# Shaping an antibody Fv against an acyl-homoserine-lactone synthase

The most distinctive residue at this site is a loop tyrosine, where CDR-H1 and CDR-H3 of the starting antibody meet. It belongs to the target, an acyl-homoserine-lactone synthase from Sphingomonadaceae. All structures and binding outcomes here are computed, not measured.

Target sequence: MIHITHGYALGDRAAATMFADRKRLFVDEMGWDVPVVADRYEIDQYDGPDATYIIARDADGDHIGSLRLLPTLGPHILGDLFPMLTGGAVPRGAAIREATRLCLPTRFDAAERTLLRNRLISAMVDHALDAGITTLTGVVSRAFRDKLMRMGWRGTPLGPPAPIGEMELAAFRIEIDAATPALLAATGIYVPATITAAAPVAVAA

Starting Fv: VH: QVQLVQSGAEVKKPGASVKVSCKASGYDFLYDFLHWVRQAPGQGLEWMGEIEPSDNEQNYNEKFKSRVTMTRDTSTSTVYMELSSLRSEDTAVYYCARSEVLFHFDLWGQGTTVTVSS VL: DIQMTQSPSSLSASVGDRVTITCRASQGIYFFLAWYQQKPGKAPKLLIYSTKNLHTGVPSRFSGSGSGTDFTFTISSLQPEDIATYYCQQFKYTPLTFGQGTKLEIK

Structure prediction before any mutation:
């Protein structure tokens, strides 16, 4: 079951287990040099009331997969940390969101993670259409940007890949409109999901 | 109203144990963390550990790990901290405190004075 | 364990003065720092979380700044009710650790 929230609620089980899964994936397994609370939760400076979270939960309410959307008129990863990936022309606008922190926990097998990825991407597109978001941007590995470009939607590299630390990162933009679900369906990505909007959430403490 | 209410003051001899309770009310007890922080007379604050009541998982400061046990009773919304093999250096005010996933403490109990004297 | 070193250990200031307290971590803690006020015989009270964010109900004369290892807490115009001991606390690493405290008095 997929939920979309603005910010995260204090004491929300899905949020707590999401931050724990982000730590396991991005820090323990992938070795990212990112902030961690109490050696347990991956929470960075962009987590808070301005973020939108798309969270898949199991029947017990525990996180099983997620991604985060950030506004581009404020602080965000591409603009603050990796503007060199665009030659300095970072996309910014009220209808532009940065997709970040796609978390697909490795306790699930590869087929399960692929289905979950497709469900999260589909929920993100449906949300964008409903919210008037016309552009998604992001910073990912070169390999994952190549996958995104092959999904059928209208994606464009924002610049060449660049080595940053031990990673090779690349920036992208994706135009979202009414044709996007059909474009993703043609490549087997689009999966209609049941989306339950959560109640507005409190600002993180 | 949101509050943490602790048990009353204790006087113990060296070598004994003490068990302090912390009762939560006015919020969802299961999904926040409860921490124990102590303060010796005239001294600063020292974190002892935490418990997550929903899954009964504890994480102790290594300094106390061999002597501290934290438990909870979900039916009464109460957490307990037991400190064994007491020494005079354990004389302190013991606080329970709440956090969420960011481990800053937005709600504190009133404190429980534990005096260890020979 | 991460050592948190506050400076000064005590200070006296007059009402209306700007007061600055510093807190230094023995290694980088990013922005995971909180400030507390403690009055005698009372539990600590959260003032600032995540370096610069005021907790609900905290007057705007309190502020925080810094990053990494060096953090600053400021009272822009000291009031009589601000007599207390102030603590910083890091929450990046376990065990969670506090500074030694700064005792603030009115001249």
């Amino acid at each position: 079951m997929i939920h979309i929230t603005h910010g995260y609620a204090l004491g929300d089980r899905a949020a707590a287990t999401m931050f724990a899964d982000r730590k396991r994936l991005f820090v323990d397994e992938m070795g990212w040099d990112v902030p961690v609370v109490a050696d347990r939760y991956e929470i960075d400076q962009y987590d808070g009331p301005d973020a939108t979270y798309i969270i898949a939960r199991d029947a017990d309410g525990d996180h099983i997969g997620s991604l985060r959307l950030l506004p581009t008129l404020g602080p965000h990863i591409l603009g603050d940390l990796f503007p060199m990936l665009t030659g300095g022309a970072v996309p910014r606008g009220a209808a532009i969101r940065e997709a970040t922190r796609l978390c697909l926990p490795t306790r699930f097998d590869a087929a399960e993670r692929t289905l979950l990825r497709n469900r999260l991407i589909s929920a993100m597109v449906d949300h964008a259409l409903d919210a008037g978001i016309t552009t998604l941007t992001g910073v990912v590995s070169r390999a994952f940007r190549d996958k995104l470009m092959r999904m059928g939607w209208r994606g464009t590299p924002l610049g060449p890949p660049a080595p940053i630390g031990e990673m090779e990162l690349a920036a992208f933009r994706i135009e979202i409109d009414a044709a996007t679900p059909a474009l993703l369906a043609a490549t087997g990505i689009y999966v209609p999901a049941t989306i339950t909007a959560a109640a507005p959430v409190a600002v993180a403490a | 109203q949101v509050q943490l209410v602790q048990s009353g003051a204790e006087v113990k001899k060296p070598g004994a144990s003490v068990k302090v309770s912390c009762k939560a009310s006015g919020y969802d007890f299961l999904y926040d963390f409860l921490h124990w922080v102590r303060q010796a007379p005239g001294q600063g604050l020292e974190w002892m550990g935490e418990i997550e009541p929903s899954d009964n998982e504890q994480n102790y400061n290594e300094k106390f790990k061999s002597r501290v046990t934290m438990t909870r009773d979900t039916s009464t919304s109460t957490v307990y901290m037991e400190l064994s093999s007491l020494r005079s250096e354990d004389t302190a005010v013991y606080y329970c405190a709440r956090s969420e996933v960011l481990f800053h403490f937005d709600l504190w109990g009133q404190g429980t004075t534990v005096t260890v004297s020979s | 364990d991460i050592q948190m070193t506050q400076s000064p250990s005590s200070l006296s200031a007059s009402v209306g003065d700007r007061v600055t307290i510093t807190c230094r971590a023995s290694q980088g803690i990013y922005f995971f720092l909180a400030w507390y006020q403690q009055k005698p015989g009372k539990a600590p009270k959260l003032l600032i979380y995540s370096t610069k964010n005021l907790h609900t109900g905290v007057p705007s004369r309190f502020s925080g700044s810094g990053s990494g290892t060096d953090f600053t807490f400021t009272i822009s115009s000291l009031q009589p009710e601000d007599i207390a001991t102030y603590y910083c606390q890091q929450f990046k690493y376990t065990p969670l650790t506090f500074g030694q405290g700064t005792k603030l008095e009115i001249k």

Antibody residues are marked VH or VL and numbered sequentially along each chain. Residues without a chain label are the target's, like that tyrosine, Y41. Each round mutates the running best and is compared with it.

## CDR-H1, CDR-L1 and the contact with R40

Round 1 tries VH D32→F in CDR-H1, where the aspartate only grazes G11. The mutation is predicted to be tolerated, with no real change, and the starting design remains the running best. The phenylalanine brushes L10 and V203, while VL Y30 picks up V34 and VH Y31 loses R13. The ring probably buries too little surface to matter.

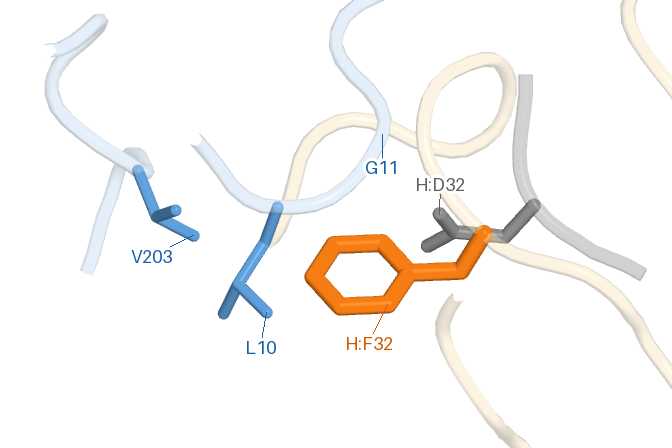
VH D32→F beside L10, G11 and V203, with the old side chain gray, the new one orange and target residues blue. These views use one predicted model apiece and draw its polar contacts as dashes; the text follows the consensus of the predictions, so the two can differ.

Round 2 makes VL Y30→L, replacing a CDR-L1 tyrosine that rests on P35. This is predicted to be damaging and is dropped. The variant has no reliable placement on the target. Aromatic rings stack well on proline, and leucine may be a poor substitute for that flat face.

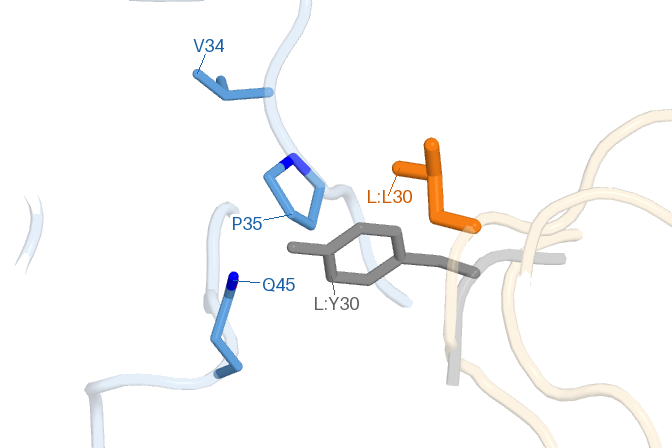
VL Y30→L with target V34, P35 and Q45.

Round 3 combines VH Y31→N with VH E50→A. The tyrosine lies against G11 and R13, and the CDR-H2 glutamate forms a salt bridge with R40. Together they are predicted to be damaging, so neither stays. The complex becomes uncertain, and with a ring and a charge removed at once, either could be responsible.

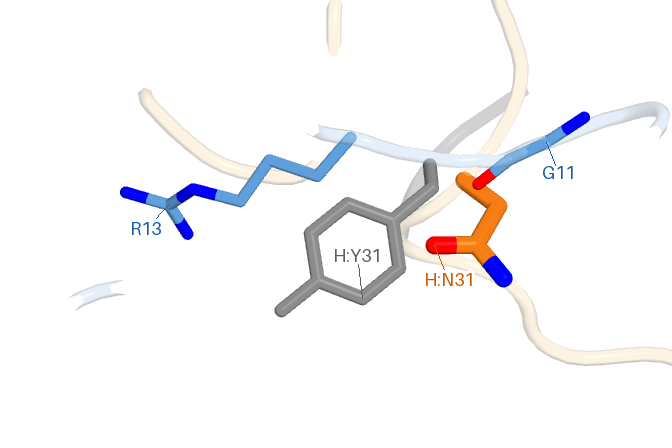
VH Y31→N, overlaid on the earlier pose, with target G11 and R13.

Round 4 changes that R40 partner alone, with VH E50→Q. The prediction is that this is damaging, and the glutamate stays. No dependable binding mode emerges. Glutamine keeps the size and can still hydrogen bond, so the negative charge is probably what counts. That loss could also account for round 3.

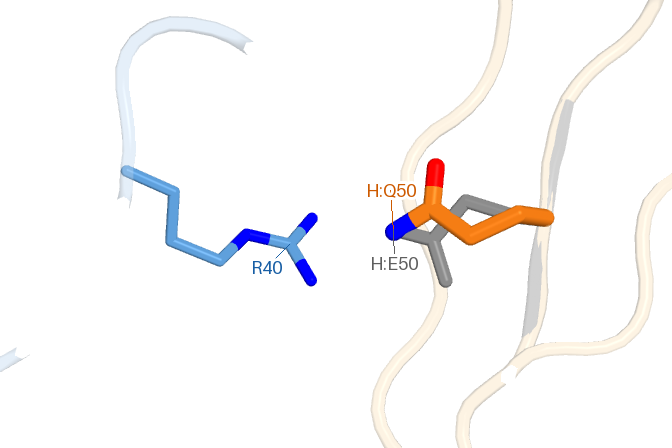
VH E50→Q, overlaid on the earlier pose, with target R40.

Round 5 tests VL F31→R, at a CDR-L1 ring that lies against D44 and Q45. It is predicted to be damaging and is set aside. The model cannot place this variant convincingly. An arginine near an aspartate looks attractive, but an exposed ion pair may not repay the loss of aromatic packing.

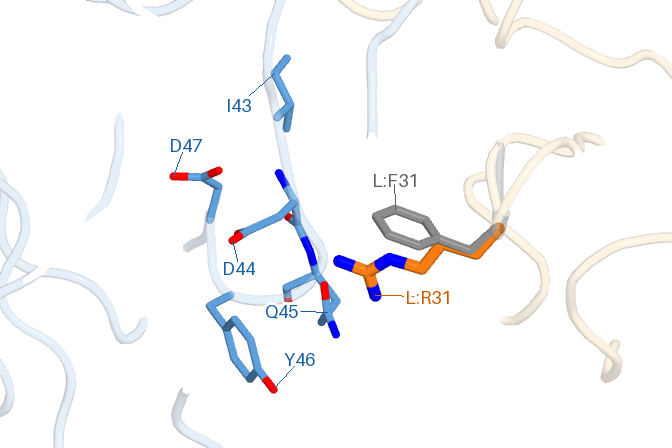
VL F31→R, overlaid on the earlier pose, with target I43 through D47.

Round 6 removes two hydroxyls through VH Y31→F and VL Y49→F. The first tyrosine touches G11 and R13, while the second, in the framework, has no lasting target contact. The pair is predicted to be damaging and is discarded. The pose is uncertain, and since neither hydroxyl had an identified bond to the target, the contacts don't explain it.

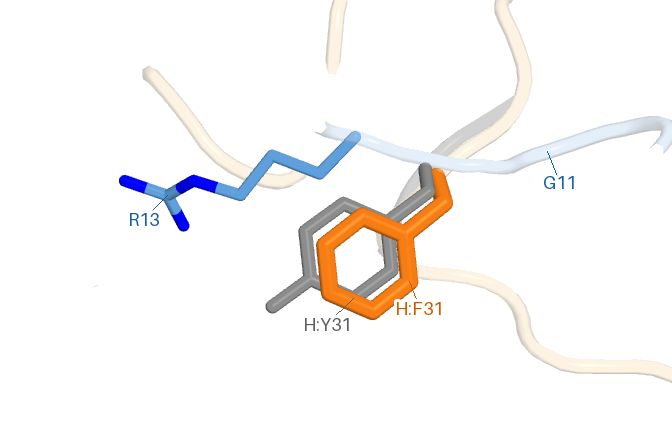
VH Y31→F, overlaid on the earlier pose, with target G11 and R13.

## CDR-H3 and the VL residues around it

In round 7, VH L102→I alters the CDR-H3 leucine that sits on I43. Though just a change of isomer, it is predicted to be damaging, and leucine stays. The modelled binding mode is unreliable. Isoleucine branches next to the backbone, which may disturb the loop or its fit against I43.

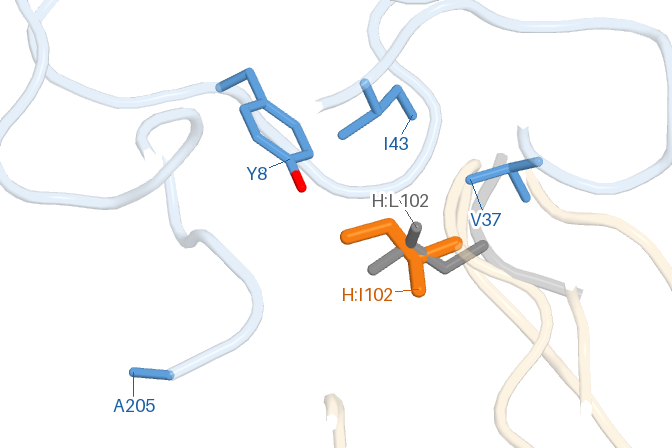
VH L102→I with target Y8, V37, I43 and A205.

Round 8 introduces VL F91→P in CDR-L3, where the phenylalanine's backbone hydrogen bonds to that of A38. Proline is predicted to be damaging here and is not kept. No clear complex results. It removes the aromatic ring and restricts the backbone, and either change could unsettle the pairing.

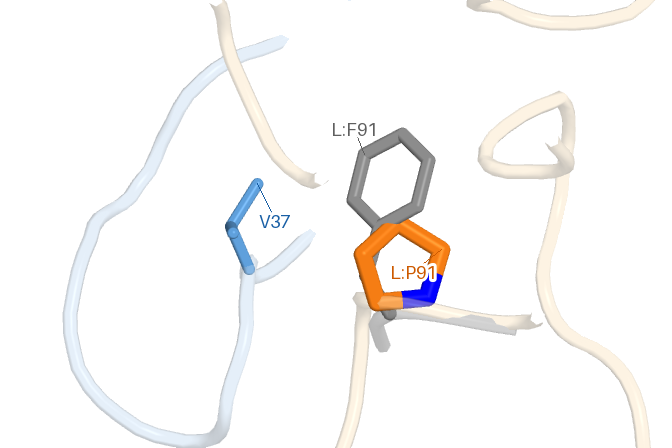
VL F91→P, overlaid on the earlier pose, with target V37.

Round 9 tries VL Y49→W at the framework position that lacks a consistent target contact. This is predicted to be damaging, so tyrosine remains. The placement is doubtful, and no lost contact accounts for it. The larger ring might crowd neighboring loops or the target's C-terminus.

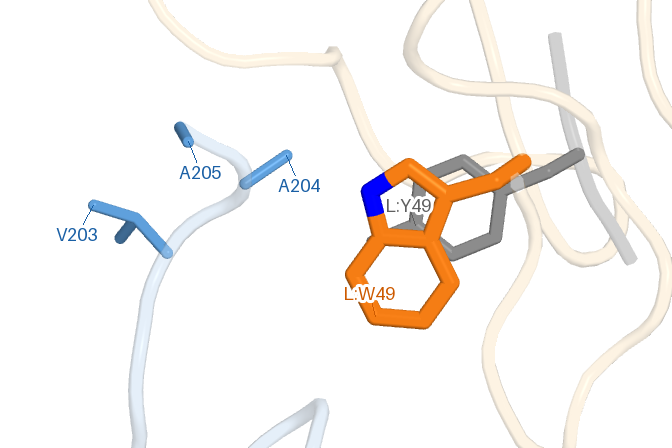
VL Y49→W with target V203, A204 and A205.

Round 10 pairs VH V101→I with VL F32→D. The valine nestles among A16, F19, Y41 and I43, and the phenylalanine covers P35, V36 and V37. The combination is predicted to be damaging and is dropped. No trustworthy pose is found. Isoleucine could overfill the pocket, or aspartate could put a charge on a nonpolar surface, and this round cannot separate the two.

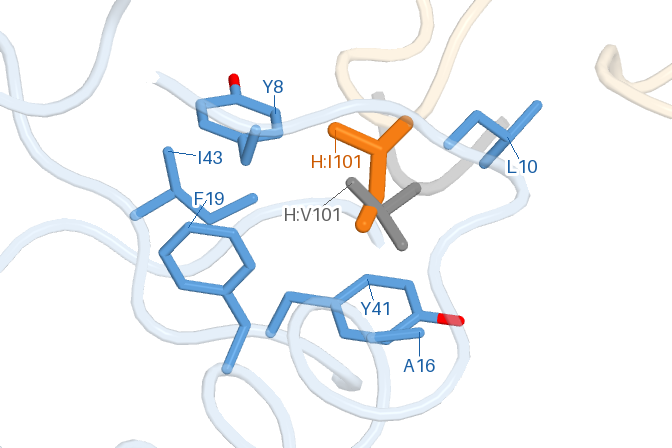
VH V101→I with target Y8, L10, A16, F19, Y41 and I43.

Round 11 enlarges the CDR-H3 ring that contacts A38 and Y41, through VH F103→W. Tryptophan is predicted to be damaging, and phenylalanine stays. The Fv has no well-defined position on the target, perhaps because this space suits the shape of a phenyl ring closely.

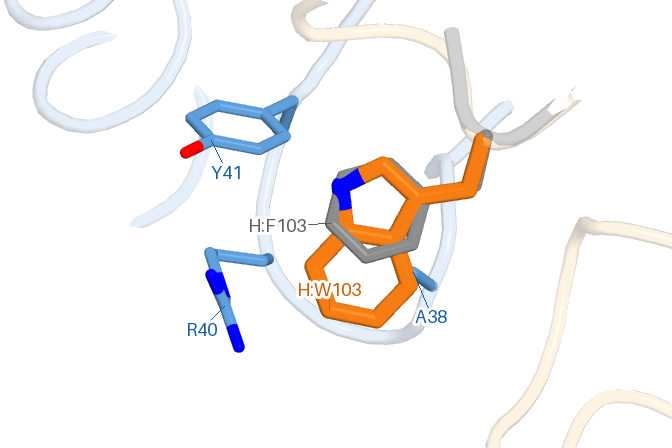
VH F103→W, overlaid on the earlier pose, with target A38, R40 and Y41.

Round 12 returns to the backbone partner of A38 with VL F91→L. This is predicted to be damaging, leaving the starting design as the running best. Again the pose is unresolved. Leucine has an ordinary backbone, so proline's rigidity cannot explain both results. More likely, the aromatic ring helps hold CDR-L3 in position.

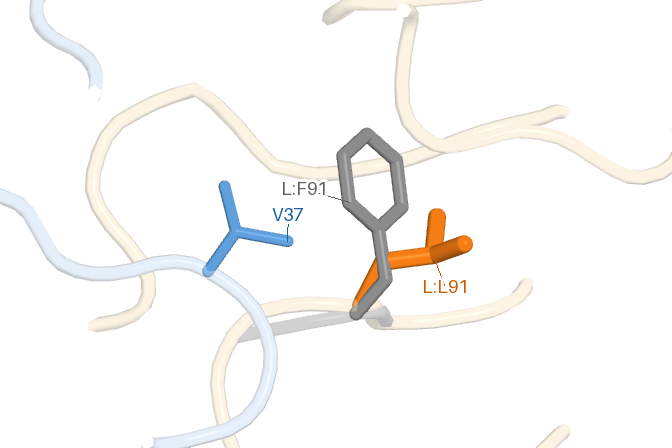
VL F91→L, overlaid on the earlier pose, with target V37.

## The VH loops facing R13 and Y41

Round 13 makes VH S54→R, at a CDR-H2 serine with no persistent target contact. The mutation is predicted to be advantageous and enters the running best. The new arginine lies against R13, despite their like charges. Guanidinium groups can stack, and the added contact may outweigh the repulsion, especially with the acidic VH D55 next door.

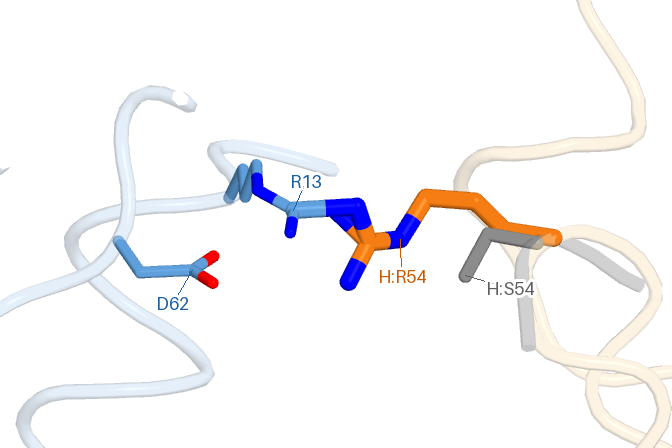
VH S54→R with target R13 and D62.

Round 14 adds a hydroxyl to the CDR-H1 ring resting on Y41, with VH F33→Y. It is predicted to be tolerated, making no appreciable difference, and is not carried forward. The tyrosine keeps the packing and adds a hydrogen bond to Y41. That bond may only replace one to water.

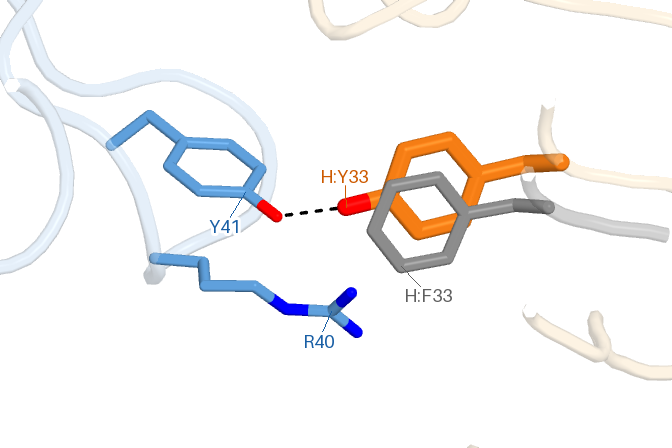
VH F33→Y with target R40 and Y41.

## Along the loop from D33 to D39

Round 15 tests VL K92→H in CDR-L3, where the lysine pairs its backbone with those of A38 and D39. This is predicted to be strongly advantageous, and it joins VH R54 in the running best. Histidine keeps those bonds, packs against V36 and hydrogen bonds to the V36 backbone. A compact polar ring seems to engage the loop in a way the flexible lysine does not.

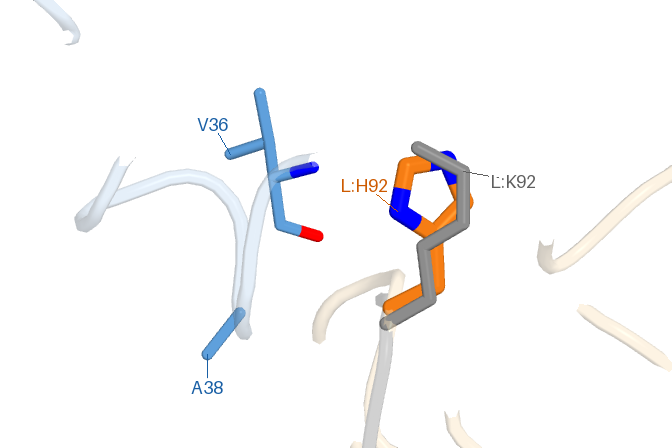
VL K92→H with target V36 and A38.

Round 16 combines VH F103→I with VL Y30→M. In the running best, the phenylalanine touches V37, A38 and Y41, and the tyrosine covers V34 and P35 while hydrogen bonding to D33. The pair is predicted to be severely damaging, and both rings stay. No credible pose remains. The blame cannot be divided, but rounds 2 and 11 also suggest that both positions are selective.

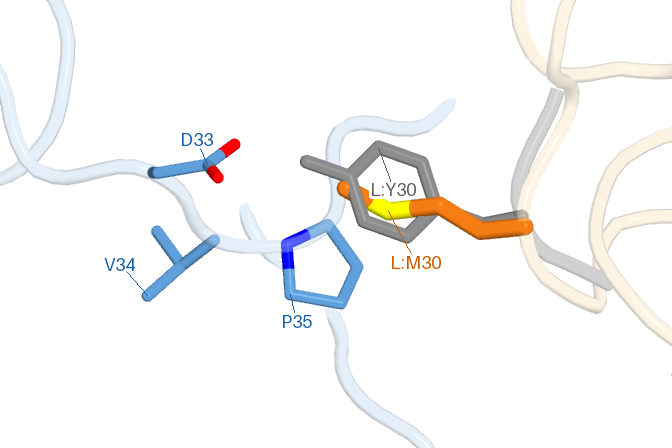
VL Y30→M with target D33, V34 and P35.

Round 17 brings together VL F32→L and VL Y93→K. The phenylalanine spans P35, V36 and V37, while the CDR-L3 tyrosine only skims A38 and D39. The pair is predicted to be advantageous, and both are carried forward. Leucine contacts just V37, and lysine settles against D39. The opposite charges may help, although no salt bridge is seen, and neither mutation can be credited alone.

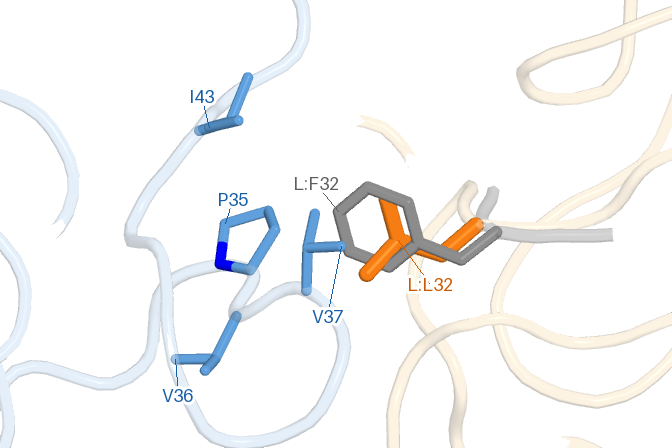
VL F32→L with target P35, V36, V37 and I43.

## The whole interface

The best design carries VH S54→R and VL F32→L, K92→H and Y93→K. Its predicted binding is far better than the start's, and its interface is modelled with confidence. In that model, VH R54 also hydrogen bonds to the G11 backbone, VH D55 forms a salt bridge with R13, and VL Y49 touches A205.

Final Fv: VH: QVQLVQSGAEVKKPGASVKVSCKASGYDFLYDFLHWVRQAPGQGLEWMGEIEPRDNEQNYNEKFKSRVTMTRDTSTSTVYMELSSLRSEDTAVYYCARSEVLFHFDLWGQGTTVTVSS VL: DIQMTQSPSSLSASVGDRVTITCRASQGIYFLLAWYQQKPGKAPKLLIYSTKNLHTGVPSRFSGSGSGTDFTFTISSLQPEDIATYYCQQFHKTPLTFGQGTKLEIK

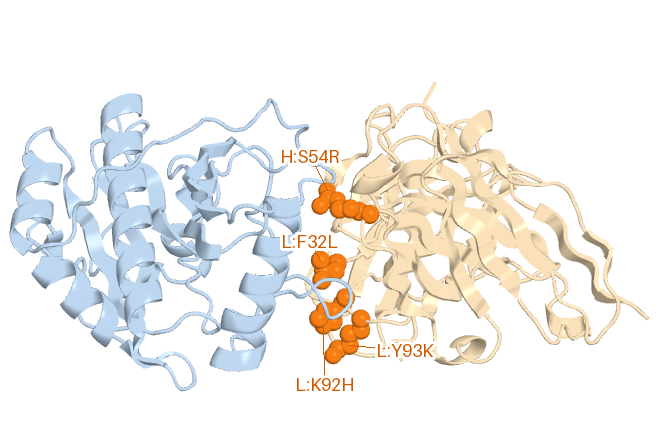
The final complex, with the target pale blue, the Fv pale orange and side chains that differ from the start as orange spheres.

The predictions favor a binder that follows the target loop from D33 to Q45. CDR-L3 pairs with the backbone of A38 and D39, with phenylalanine at VL 91, histidine at VL 92 reaching V36, and VL T94 hydrogen bonding to D39. CDR-L1 does best with aromatic rings at VL 30 and 31, while leucine at VL 32 and lysine at VL 93 are favored as a pair.

Around Y41 and I43, the models favor closely fitted nonpolar side chains at VH V101, L102 and F103, with phenylalanine or tyrosine at VH 33. R40 calls for a negative charge at VH 50, and R13 accepts an arginine at VH 54 beside an aspartate.

The predictions argue against neutralizing VH E50, taking the rings from VL 30, 31 or 91, enlarging VH F103 or VL Y49, and moving the branch point of VH L102. VH Y31 and V101 are safest left alone, though neither is tested by itself.